The target is the Transcription regulator AsnC/Lrp ligand binding domain-containing protein from Thorarchaeota archaeon. Both chains are numbered sequentially as shown.

Target sequence: MSMPIVFVGIKTHPGQSDAVRDALSSREEVRSICKLYAGQYDVVMVIEVPSLEKYHEFVACVLADHEGVIDFESFIAV

Starting nanobody, the first reference: QVQLQESGGGLVQAGGSLRLSCAASGRTFRAYIMGWFRQAPGKEREFVAAISRGAGRTNYADSVKGRFTISRDNAKNTVYLQMNSLKPEDTAVYYCAAGLFTIFSEDYDYWGQGTQVTVSS

Modelled complex:
């Protein structure tokens, strides 16, 4: 049974990186998360999901709906 | 799942402009990176443009840079391709695509049926 691991870079609205990190850190899918000091992203996290279908659900329901999130990119690993 | 339908293709003279639209139906359009590809007769399908989920980043093929603009309206579940300064070499079937990863990926999961663009000299 394969458990995809996904690296996610998140761009947040100004002043929202703490709120986004805190909201996401409570999710069971999130294995680690931290704020970034500088660069293209404000928050980076590693998530573990049981399938690509569950990955789609997480991004649609959690990331895409979060008001503090401007944009994000994901890199899937095996 | 997402279903994609392109529109806006047609015949246009060289130097002219067209705007393609791609309407998405189904769930979670805003969760997808959107792209445009094209395929001319007898050629391989080629990348044209891509836009990130929040529209903050874009990627273009060198052959269309400065002439084409990709955009999206997440409230309308629609992605657009504004094509200016059209050349006969732009003649192709244009496909809309939706992907899950980055704007630099060529692996897109969902594809439209295509819309024909013909540029006459």
């Amino acid at each position: 049974m394969s458990m995809p691991i996904v690296f996610v870079g998140i761009k947040t609205h100004p002043g929202q990186s703490d709120a986004v990190r805190d909201a996401l850190s409570s999710r069971e899918e999130v294995r680690s998360i931290c704020k970034l000091y500088a660069g293209q992203y404000d928050v980076v996290m590693v998530i573990e999901v049981p399938s690509l279908e569950k990955y789609h659900e997480f991004v649609a329901c959690v990331l895409a709906d979060h008001e503090g999130v401007i944009d994000f990119e994901s890199f899937i690993a095996v | 799942q997402v279903q994609l339908q392109e529109s806006g293709g047609g015949l246009v003279q060289a130097g002219g402009s067209l705007r393609l639209s791609c309407a998405a139906s189904g769930r979670t359009f805003r969760a997808y990176i959107m792209g445009w590809f094209r395929q001319a007769p007898g050629k391989e399908r080629e990348f044209v443009a891509a836009i990130s989920r929040g529209a903050g980043r874009t990627n273009y093929a060198d052959s269309v840079k400065g002439r084409f603009t990709i955009s999206r309206d997440n409230a309308k579940n629609t992605v657009y391709l504004q094509m200016n300064s059209l050349k006969p070499e732009d003649t192709a079937v244009y496909y809309c695509a939706a992907g899950l990863f980055t704007i630099f990926s060529e692996d897109y999961d969902y594809w439209g049926q295509g819309t024909q663009v013909t540029v006459s000299s």

Nothing here is measured: the structures are predicted, and each verdict on binding is computed from how the interface scores in them.

## Trial 1: Arg53His

Problem: Arg53 sits in the binder's CDR2 loop. Its backbone hydrogen-bonds to the target's Asp71, while its side chain hydrogen-bonds to the backbone of Phe72 and packs against that residue. Could you say whether Arg53His is predicted to be a favourable change for binding the target?

Solution: Neutral, by prediction: neither favourable nor harmful. The reference stays as it is. His53 keeps every one of those contacts, probably because histidine is also polar and has a flat ring to lay against Phe72.

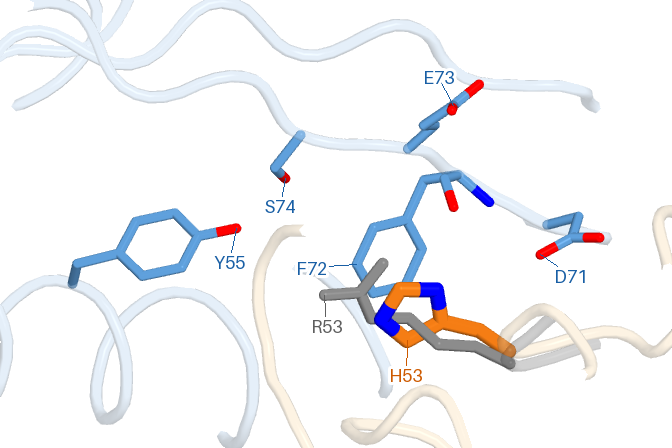
Arg53His beside target residues Asp71 and Phe72, with the old side chain in gray, the new one in orange and the target in blue. In every panel, a dashed line is a polar contact in that particular model; the description keeps to bonds found in a majority of the models.

## Trial 2: Arg30Lys

Problem: Arg30, in CDR1, forms a salt bridge with the target's Asp65, and its side chain hydrogen-bonds to the backbone of Ala64. Is the Arg30Lys variant predicted to be a stronger binder than the reference?

Solution: No, the two are predicted to be equivalent, and the reference is kept. Lys30 holds the salt bridge with Asp65 and packs on Ala64, though the hydrogen bond there is gone. The likely reason for the tie is that lysine carries the same positive charge.

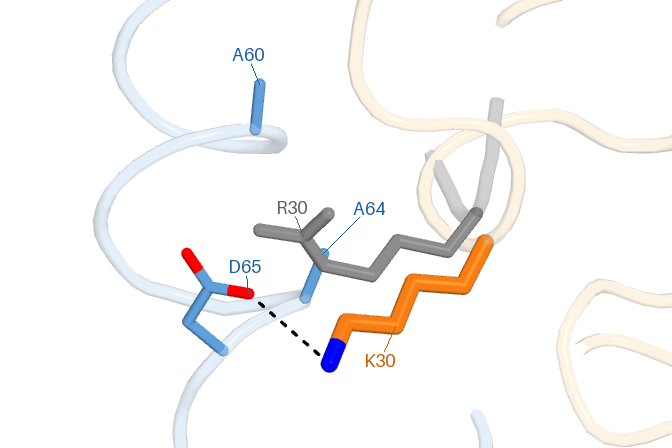
Arg30Lys facing the target's Ala64 and Asp65.

## Trial 3: Ser52Gly

Problem: Ser52, in CDR2, hydrogen-bonds to the target's Asp71. Glycine has no side chain beyond a hydrogen. Would Ser52Gly be a predicted gain or a loss for binding to the target?

Solution: A loss, according to the prediction, so the reference does not change. The model cannot place this variant with confidence, which leaves no new contacts to read. Losing the serine hydroxyl, and with it a polar partner for Asp71, is a plausible cause.

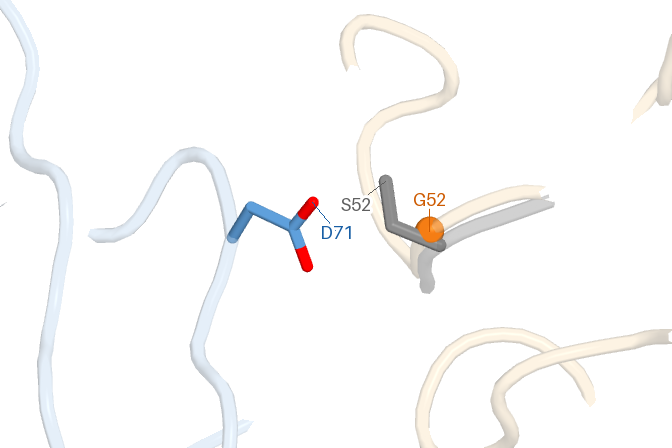
Ser52Gly next to the target's Asp71.

## Trial 4: Ala31Val

Problem: Ala31, in CDR1, packs against Ala60 on one of the target's helices. Valine is also nonpolar, but larger. Would you call Ala31Val a favourable change for predicted binding?

Solution: No, it is predicted to be unfavourable. The reference carries on unaltered. Again the variant has no reliably modelled position, so its contacts are unknown. The extra bulk may simply fit poorly where one small residue meets another.

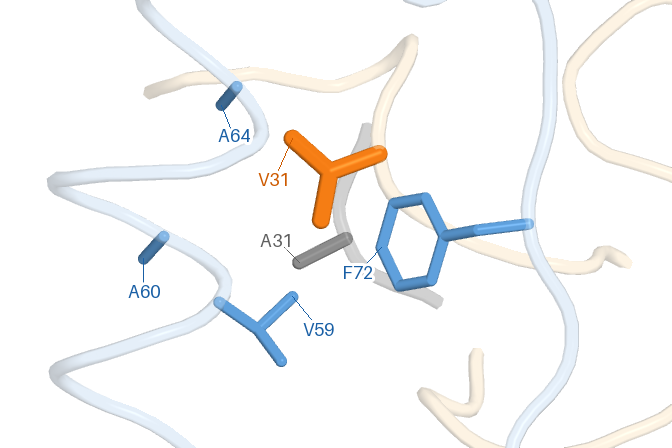
Ala31Val near the target's Val59, Ala60 and Ala64.

## Trial 5: Gly56Thr

Problem: Gly56, in CDR2, reaches the target through its backbone alone, with a hydrogen bond to Asp71. Threonine brings a hydroxyl and a methyl group. Is the Gly56Thr variant predicted to bind more strongly than the reference?

Solution: Yes, far more strongly, as the model sees it, and Gly56Thr becomes part of the new reference. Thr56 keeps the backbone hydrogen bond, adds another hydrogen bond to Asp71 and packs against it. Elsewhere, the binder's Tyr32 now packs on the target's His56. The added polar side chain beside an acidic residue probably accounts for much of the gain.

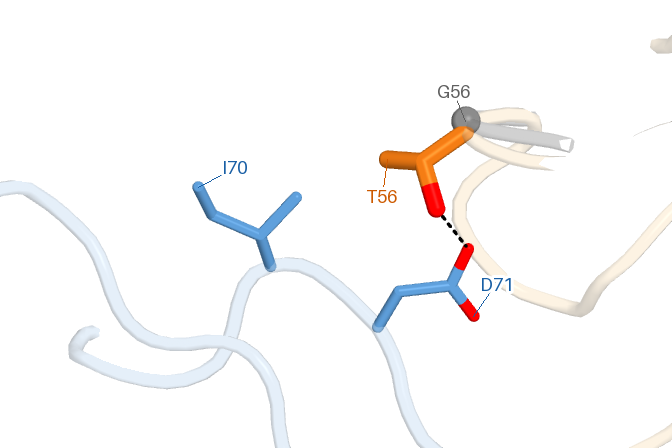
Gly56Thr beside the target's Ile70 and Asp71.

## Trial 6: Ala31Tyr

Problem: We return to Ala31, still packed on the target's Ala60, and now the replacement is large and aromatic. Would Ala31Tyr be a gain or a loss for predicted binding?

Solution: A loss, the prediction says, and the reference with Thr56 remains. Tyr31 does pack on both Ala60 and Ala64, but the binder's neighbouring Arg30 gives up its own packing on Ala64. As with valine, the larger side chain may crowd a spot that suits a small one.

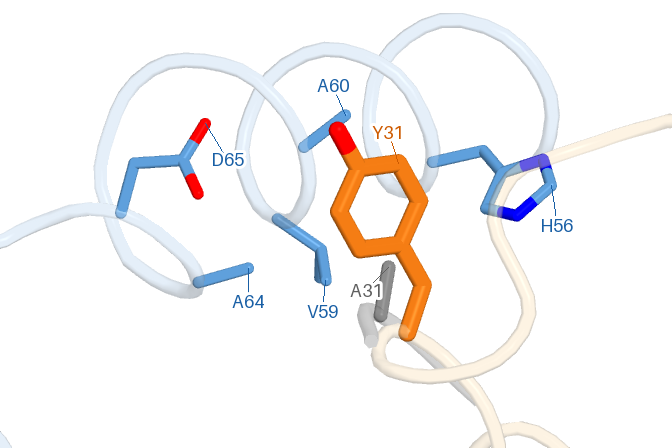
Ala31Tyr among the target's Ala60, Ala64 and Asp65.

## Trial 7: Thr28Ile, Ser52Lys, Ala55His and Arg57Leu

Problem: Here four substitutions arrive together. Thr28 in CDR1 only grazes the target's Ala60, and Ala55 in CDR2 only grazes Asp71. Ser52 hydrogen-bonds to Asp71. Arg57, also in CDR2, packs on and hydrogen-bonds to Gln40 and forms a salt bridge with Glu73. Could one say that this set is a favourable change for computed binding?

Solution: No, it is predicted to be strongly unfavourable, and the reference is retained. No dependable placement emerges for the variant. Leucine cannot replace arginine's charge opposite Glu73, which may contribute, but the four effects cannot be separated.

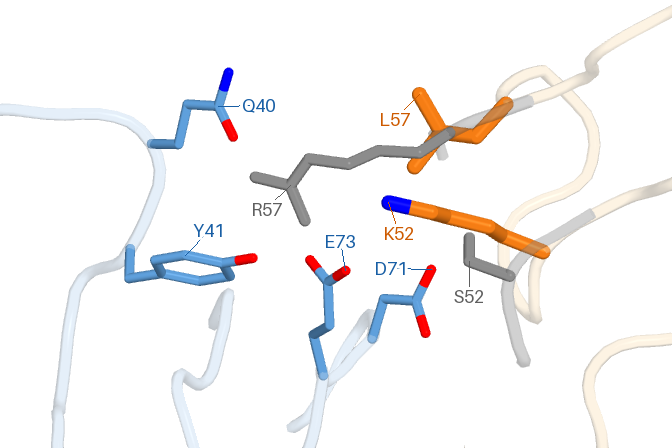
Ser52Lys and Arg57Leu, with the target's Gln40, Asp71 and Glu73.

## Trial 8: Arg27Ile, Ser52Glu, Arg57Gly and Phe101Leu

Problem: Arg27, in CDR1, makes a salt bridge with the target's Glu53, and both hydrogen-bonds to and packs on His56. Ser52 and Arg57 hold the contacts just described. Phe101, in CDR3, packs on Tyr55, Ser74 and Ile76, and its backbone pairs with that of Ser74. Is this four-substitution variant predicted to be a stronger binder than the reference?

Solution: No, it is predicted to be much weaker. The reference stands. The modelled pose is too uncertain to show what the new residues touch. Two positive charges facing acidic residues disappear, and Glu52 puts a negative charge near Asp71, so unfavourable electrostatics are a reasonable suspect for the set as a whole.

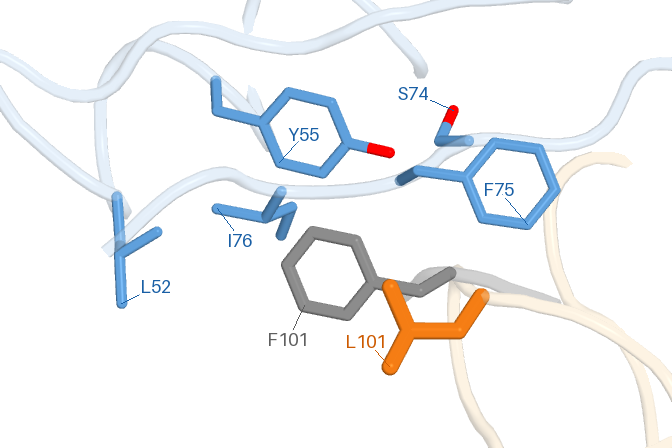
Phe101Leu against the target's Tyr55, Ser74 and Ile76.

## Trial 9: Ser52Asn, Arg53Trp, Arg57Leu and Phe101Tyr

Problem: All four old residues are in contact with the target. Ser52 bonds to Asp71; Arg53 reaches Asp71 and Phe72; Arg57 engages Gln40 and Glu73; Phe101 packs on Tyr55, Ser74 and Ile76 and pairs with the backbone of Ser74. Would this combination be a predicted gain or a loss?

Solution: A large loss, in the model's estimate, with the reference left in place. There is no trustworthy pose to inspect. Arg57Leu again removes the charge opposite Glu73, which may matter, yet nothing here isolates it from the other three.

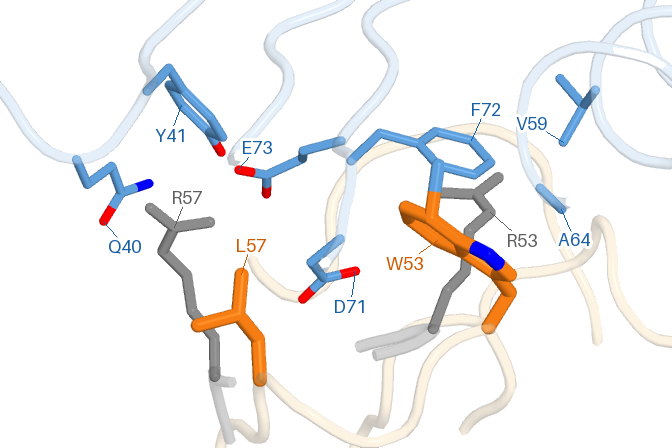
Arg53Trp and Arg57Leu, with the target's Gln40, Asp71, Phe72 and Glu73.

## Trial 10: Arg30Leu, Ser52Thr, Arg53Ala and Gly54Pro

Problem: Arg30 bridges to the target's Asp65 and packs on Ala64. Ser52 hydrogen-bonds to Asp71, as does the backbone of Gly54. Arg53 contacts Asp71 and Phe72. May I ask whether exchanging all four is a favourable change, as far as prediction goes?

Solution: No, it is predicted to be highly unfavourable, so the reference is unchanged. The interface cannot be modelled with any assurance. Proline is far more rigid than glycine and may disturb the loop facing Asp71, though the blame could lie with any of the four.

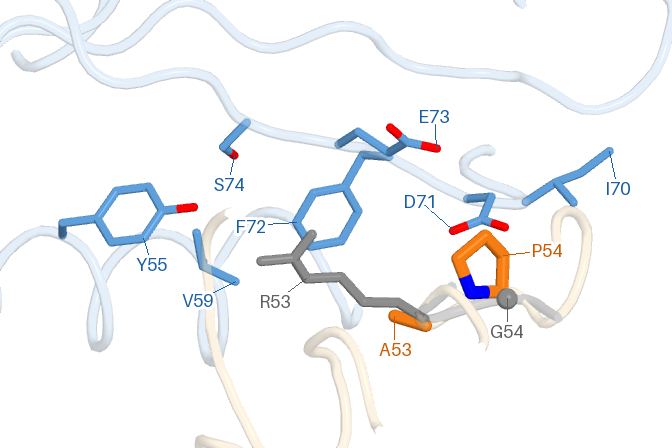
Arg53Ala and Gly54Pro, laid onto the earlier design's pose, near the target's Asp71 and Phe72.

## Trial 11: Thr102Asn

Problem: Thr102, in CDR3, packs against the target's Glu73 and Phe75. Asparagine offers a longer, polar amide side chain. Is the Thr102Asn variant predicted to be a stronger binder than the reference?

Solution: Yes, it is predicted to be stronger, and Asn102 joins Thr56 in the reference. It keeps both packing contacts, and its side chain adds a hydrogen bond to the backbone of Ser74. The binder's Ile103 also packs on Glu73, while Arg30 loses its packing on Ala64. The new polar contact from the amide is the likeliest benefit.

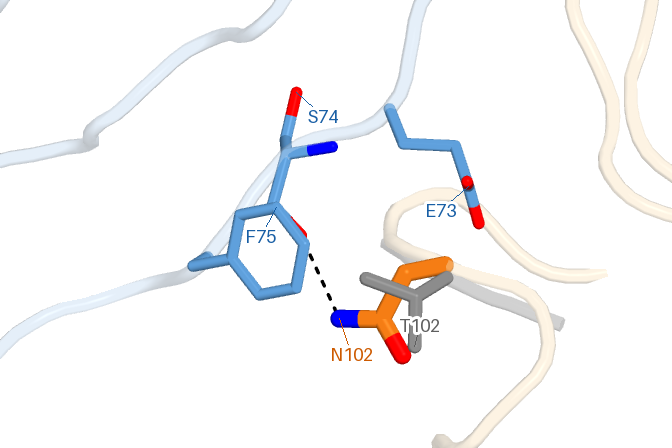
Thr102Asn beside the target's Glu73, Ser74 and Phe75.

## Trial 12: Arg30Tyr

Problem: In the current reference, Arg30 forms its salt bridge with the target's Asp65, and its side chain hydrogen-bonds to the backbone of Ala64. Tyrosine is polar at its tip but uncharged. Would Arg30Tyr be a gain or a loss for predicted binding?

Solution: A loss, on the computed evidence, and Arg30 stays in the reference. Tyr30 packs on Ala64 and hydrogen-bonds to Asp65, but the salt bridge is gone. At a distance, the binder's Arg57 also drops a hydrogen bond to Tyr41. The missing positive charge is a sensible explanation, since lysine, which keeps it, caused no predicted harm.

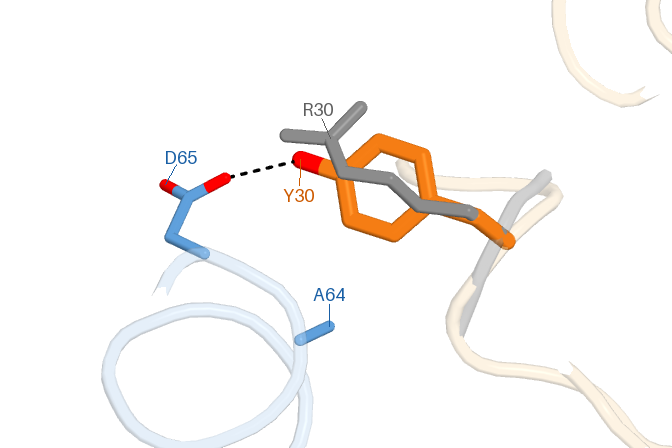
Arg30Tyr facing the target's Ala64 and Asp65.

## Trial 13: Gly54His, Leu100Thr, Asn102Trp and Ile103Arg

Problem: Gly54 hydrogen-bonds to the target's Asp71 through its backbone. In CDR3, the backbone of Leu100 bonds to Tyr55 while its side chain packs on His56; Asn102 packs on Glu73 and Phe75 and bonds to the backbone of Ser74; Ile103 packs on Glu73 and makes a backbone hydrogen bond to it. Could this set be called favourable for predicted binding?

Solution: No, quite the reverse: it is predicted to be very unfavourable, and the reference holds. The variant cannot be positioned reliably. Its changes in size and polarity along CDR3 may upset the fit, but no single substitution can be singled out.

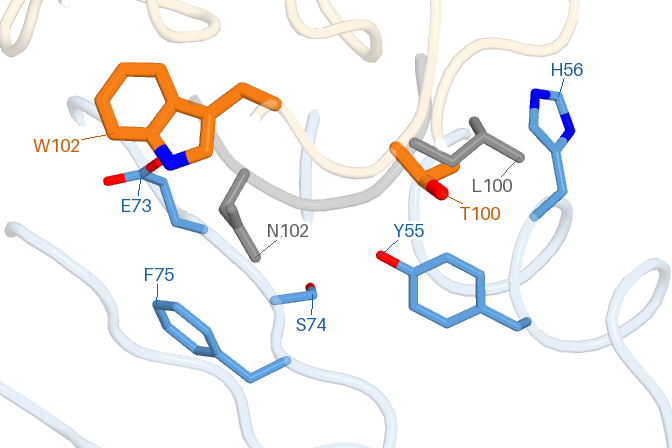
Leu100Thr and Asn102Trp, laid onto the earlier design's pose, near the target's His56, Glu73 and Ser74.

## Trial 14: Ile33Val, Arg53Gln, Phe104Tyr and Asp109Val

Problem: Ile33, in CDR1, barely meets the target's Glu73. Phe104 and Asp109, in CDR3, have no steady target contact. Arg53 is the engaged one, with its backbone bond to Asp71 and its side chain on Phe72. Is the variant with all four predicted to be stronger than the reference?

Solution: Yes, it is predicted to be stronger, and all four substitutions enter the reference. Yet Gln53 only packs on Phe72, without either hydrogen bond. Val33 and Val109 have no steady contact, and Tyr104 merely brushes Glu73. Arg30 regains its packing on Ala64, but Arg57 loses a bond to Tyr41, Asn102 its packing on Phe75, and Ile103 its backbone bond to Glu73. These contacts do not explain the improvement, and it cannot be assigned to any one substitution.

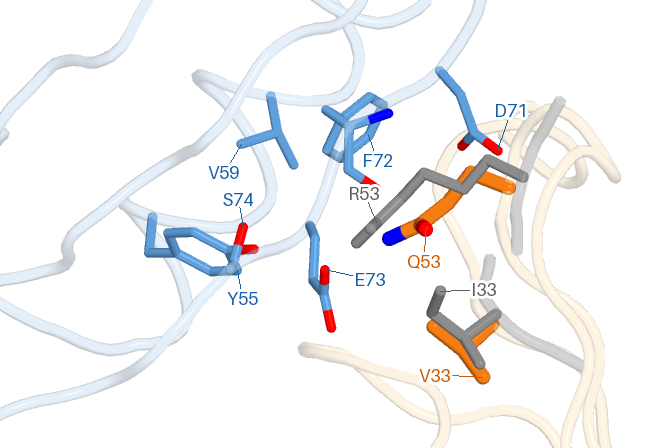
Ile33Val and Arg53Gln, with the target's Asp71, Phe72 and Glu73.

## Trial 15: Ser52Thr, Gly54Trp, Leu100Phe and Phe101His

Problem: Ser52 and the backbone of Gly54 both hydrogen-bond to the target's Asp71. Leu100 bonds to Tyr55 through its backbone and packs on His56. Phe101 packs on Leu52, Tyr55, Ser74 and Ile76, and pairs with the backbone of Ser74. Taken together, would these substitutions be a predicted gain or a loss?

Solution: A loss, and a heavy one by prediction; the reference is not replaced. No firm pose is available. Histidine is more polar than phenylalanine and may suit the greasy surroundings of Phe101 less well, but the other three changes cloud the picture.

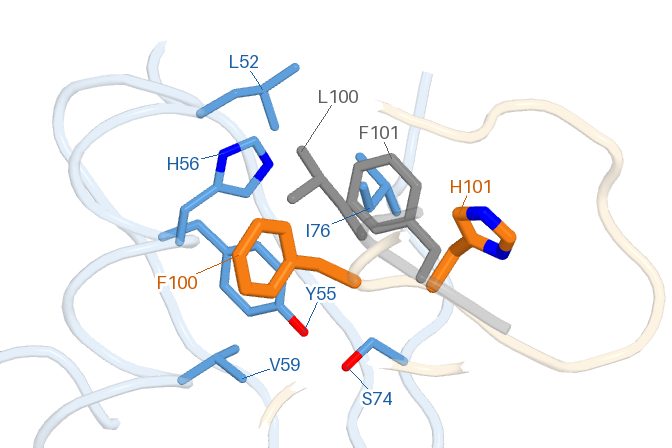
Leu100Phe and Phe101His among the target's Leu52, Tyr55, His56 and Ile76.

## Trial 16: Gln53Phe

Problem: Gln53, which entered in trial 14, packs on the target's Phe72. Phenylalanine is aromatic and cannot hydrogen-bond through its side chain. Might Gln53Phe be a favourable change for predicted binding?

Solution: No, it is predicted to be severely unfavourable, and Gln53 remains. Curiously, Phe53 packs on both Ala64 and Phe72 and has a backbone hydrogen bond to Asp71. Asn102 also regains its packing on Phe75, and Ile103 its backbone bond to Glu73. The contacts therefore look richer, and they do not explain the drop.

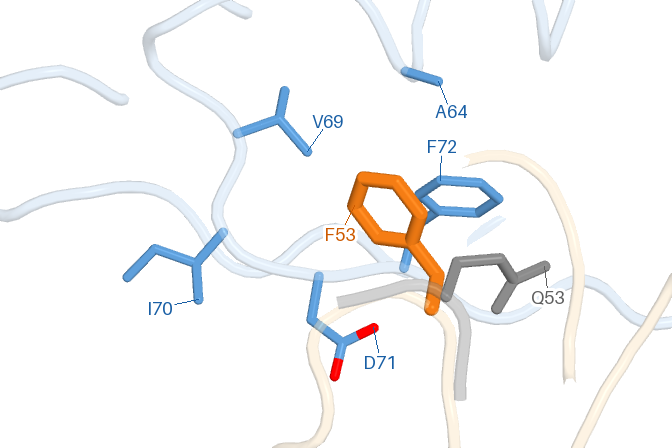
Gln53Phe near the target's Ala64, Asp71 and Phe72.

## The overall best

The best design is the reference set in trial 14. It carries Ile33Val, Arg53Gln, Gly56Thr, Thr102Asn, Phe104Tyr and Asp109Val, and is predicted to bind far better than the starting nanobody.

Final sequence: QVQLQESGGGLVQAGGSLRLSCAASGRTFRAYVMGWFRQAPGKEREFVAAISQGATRTNYADSVKGRFTISRDNAKNTVYLQMNSLKPEDTAVYYCAAGLFNIYSEDYVYWGQGTQVTVSS

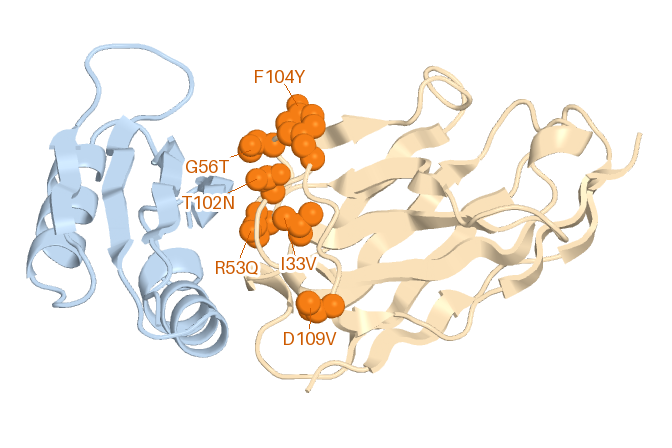
The whole final complex, with the target in pale blue, the binder in pale orange and the side chains that differ from the start as orange spheres.

## What this target wants from a binder

The predictions favor a CDR2 loop that gathers around the target's Asp71: a small hydroxyl residue at 52, glycine at 54 and threonine at 56. Thr56 has the clearest support. Gly52 is predicted to be worse by itself, while the other replacements at 52 and those at 54 appear only in failing groups.

They also favor positive charge near acidic residues. At 30, arginine and lysine serve equally well opposite Asp65, and tyrosine does not. Arg57 faces Glu73, though its replacements are never tested alone.

Position 31 should stay small against Ala60, since valine and tyrosine both fare worse. Position 102 favors asparagine over threonine. Leu100 and Phe101 supply nonpolar contact around Tyr55, His56 and Ile76 and seem worth keeping, with the same doubt about grouped changes. Position 53 accepts arginine or histidine, and glutamine within a successful group; phenylalanine is best avoided there.

Finally, be wary of replacing several contact residues at once. Every such group is predicted to fail badly, whereas the one group that succeeds mostly alters residues with little or no contact.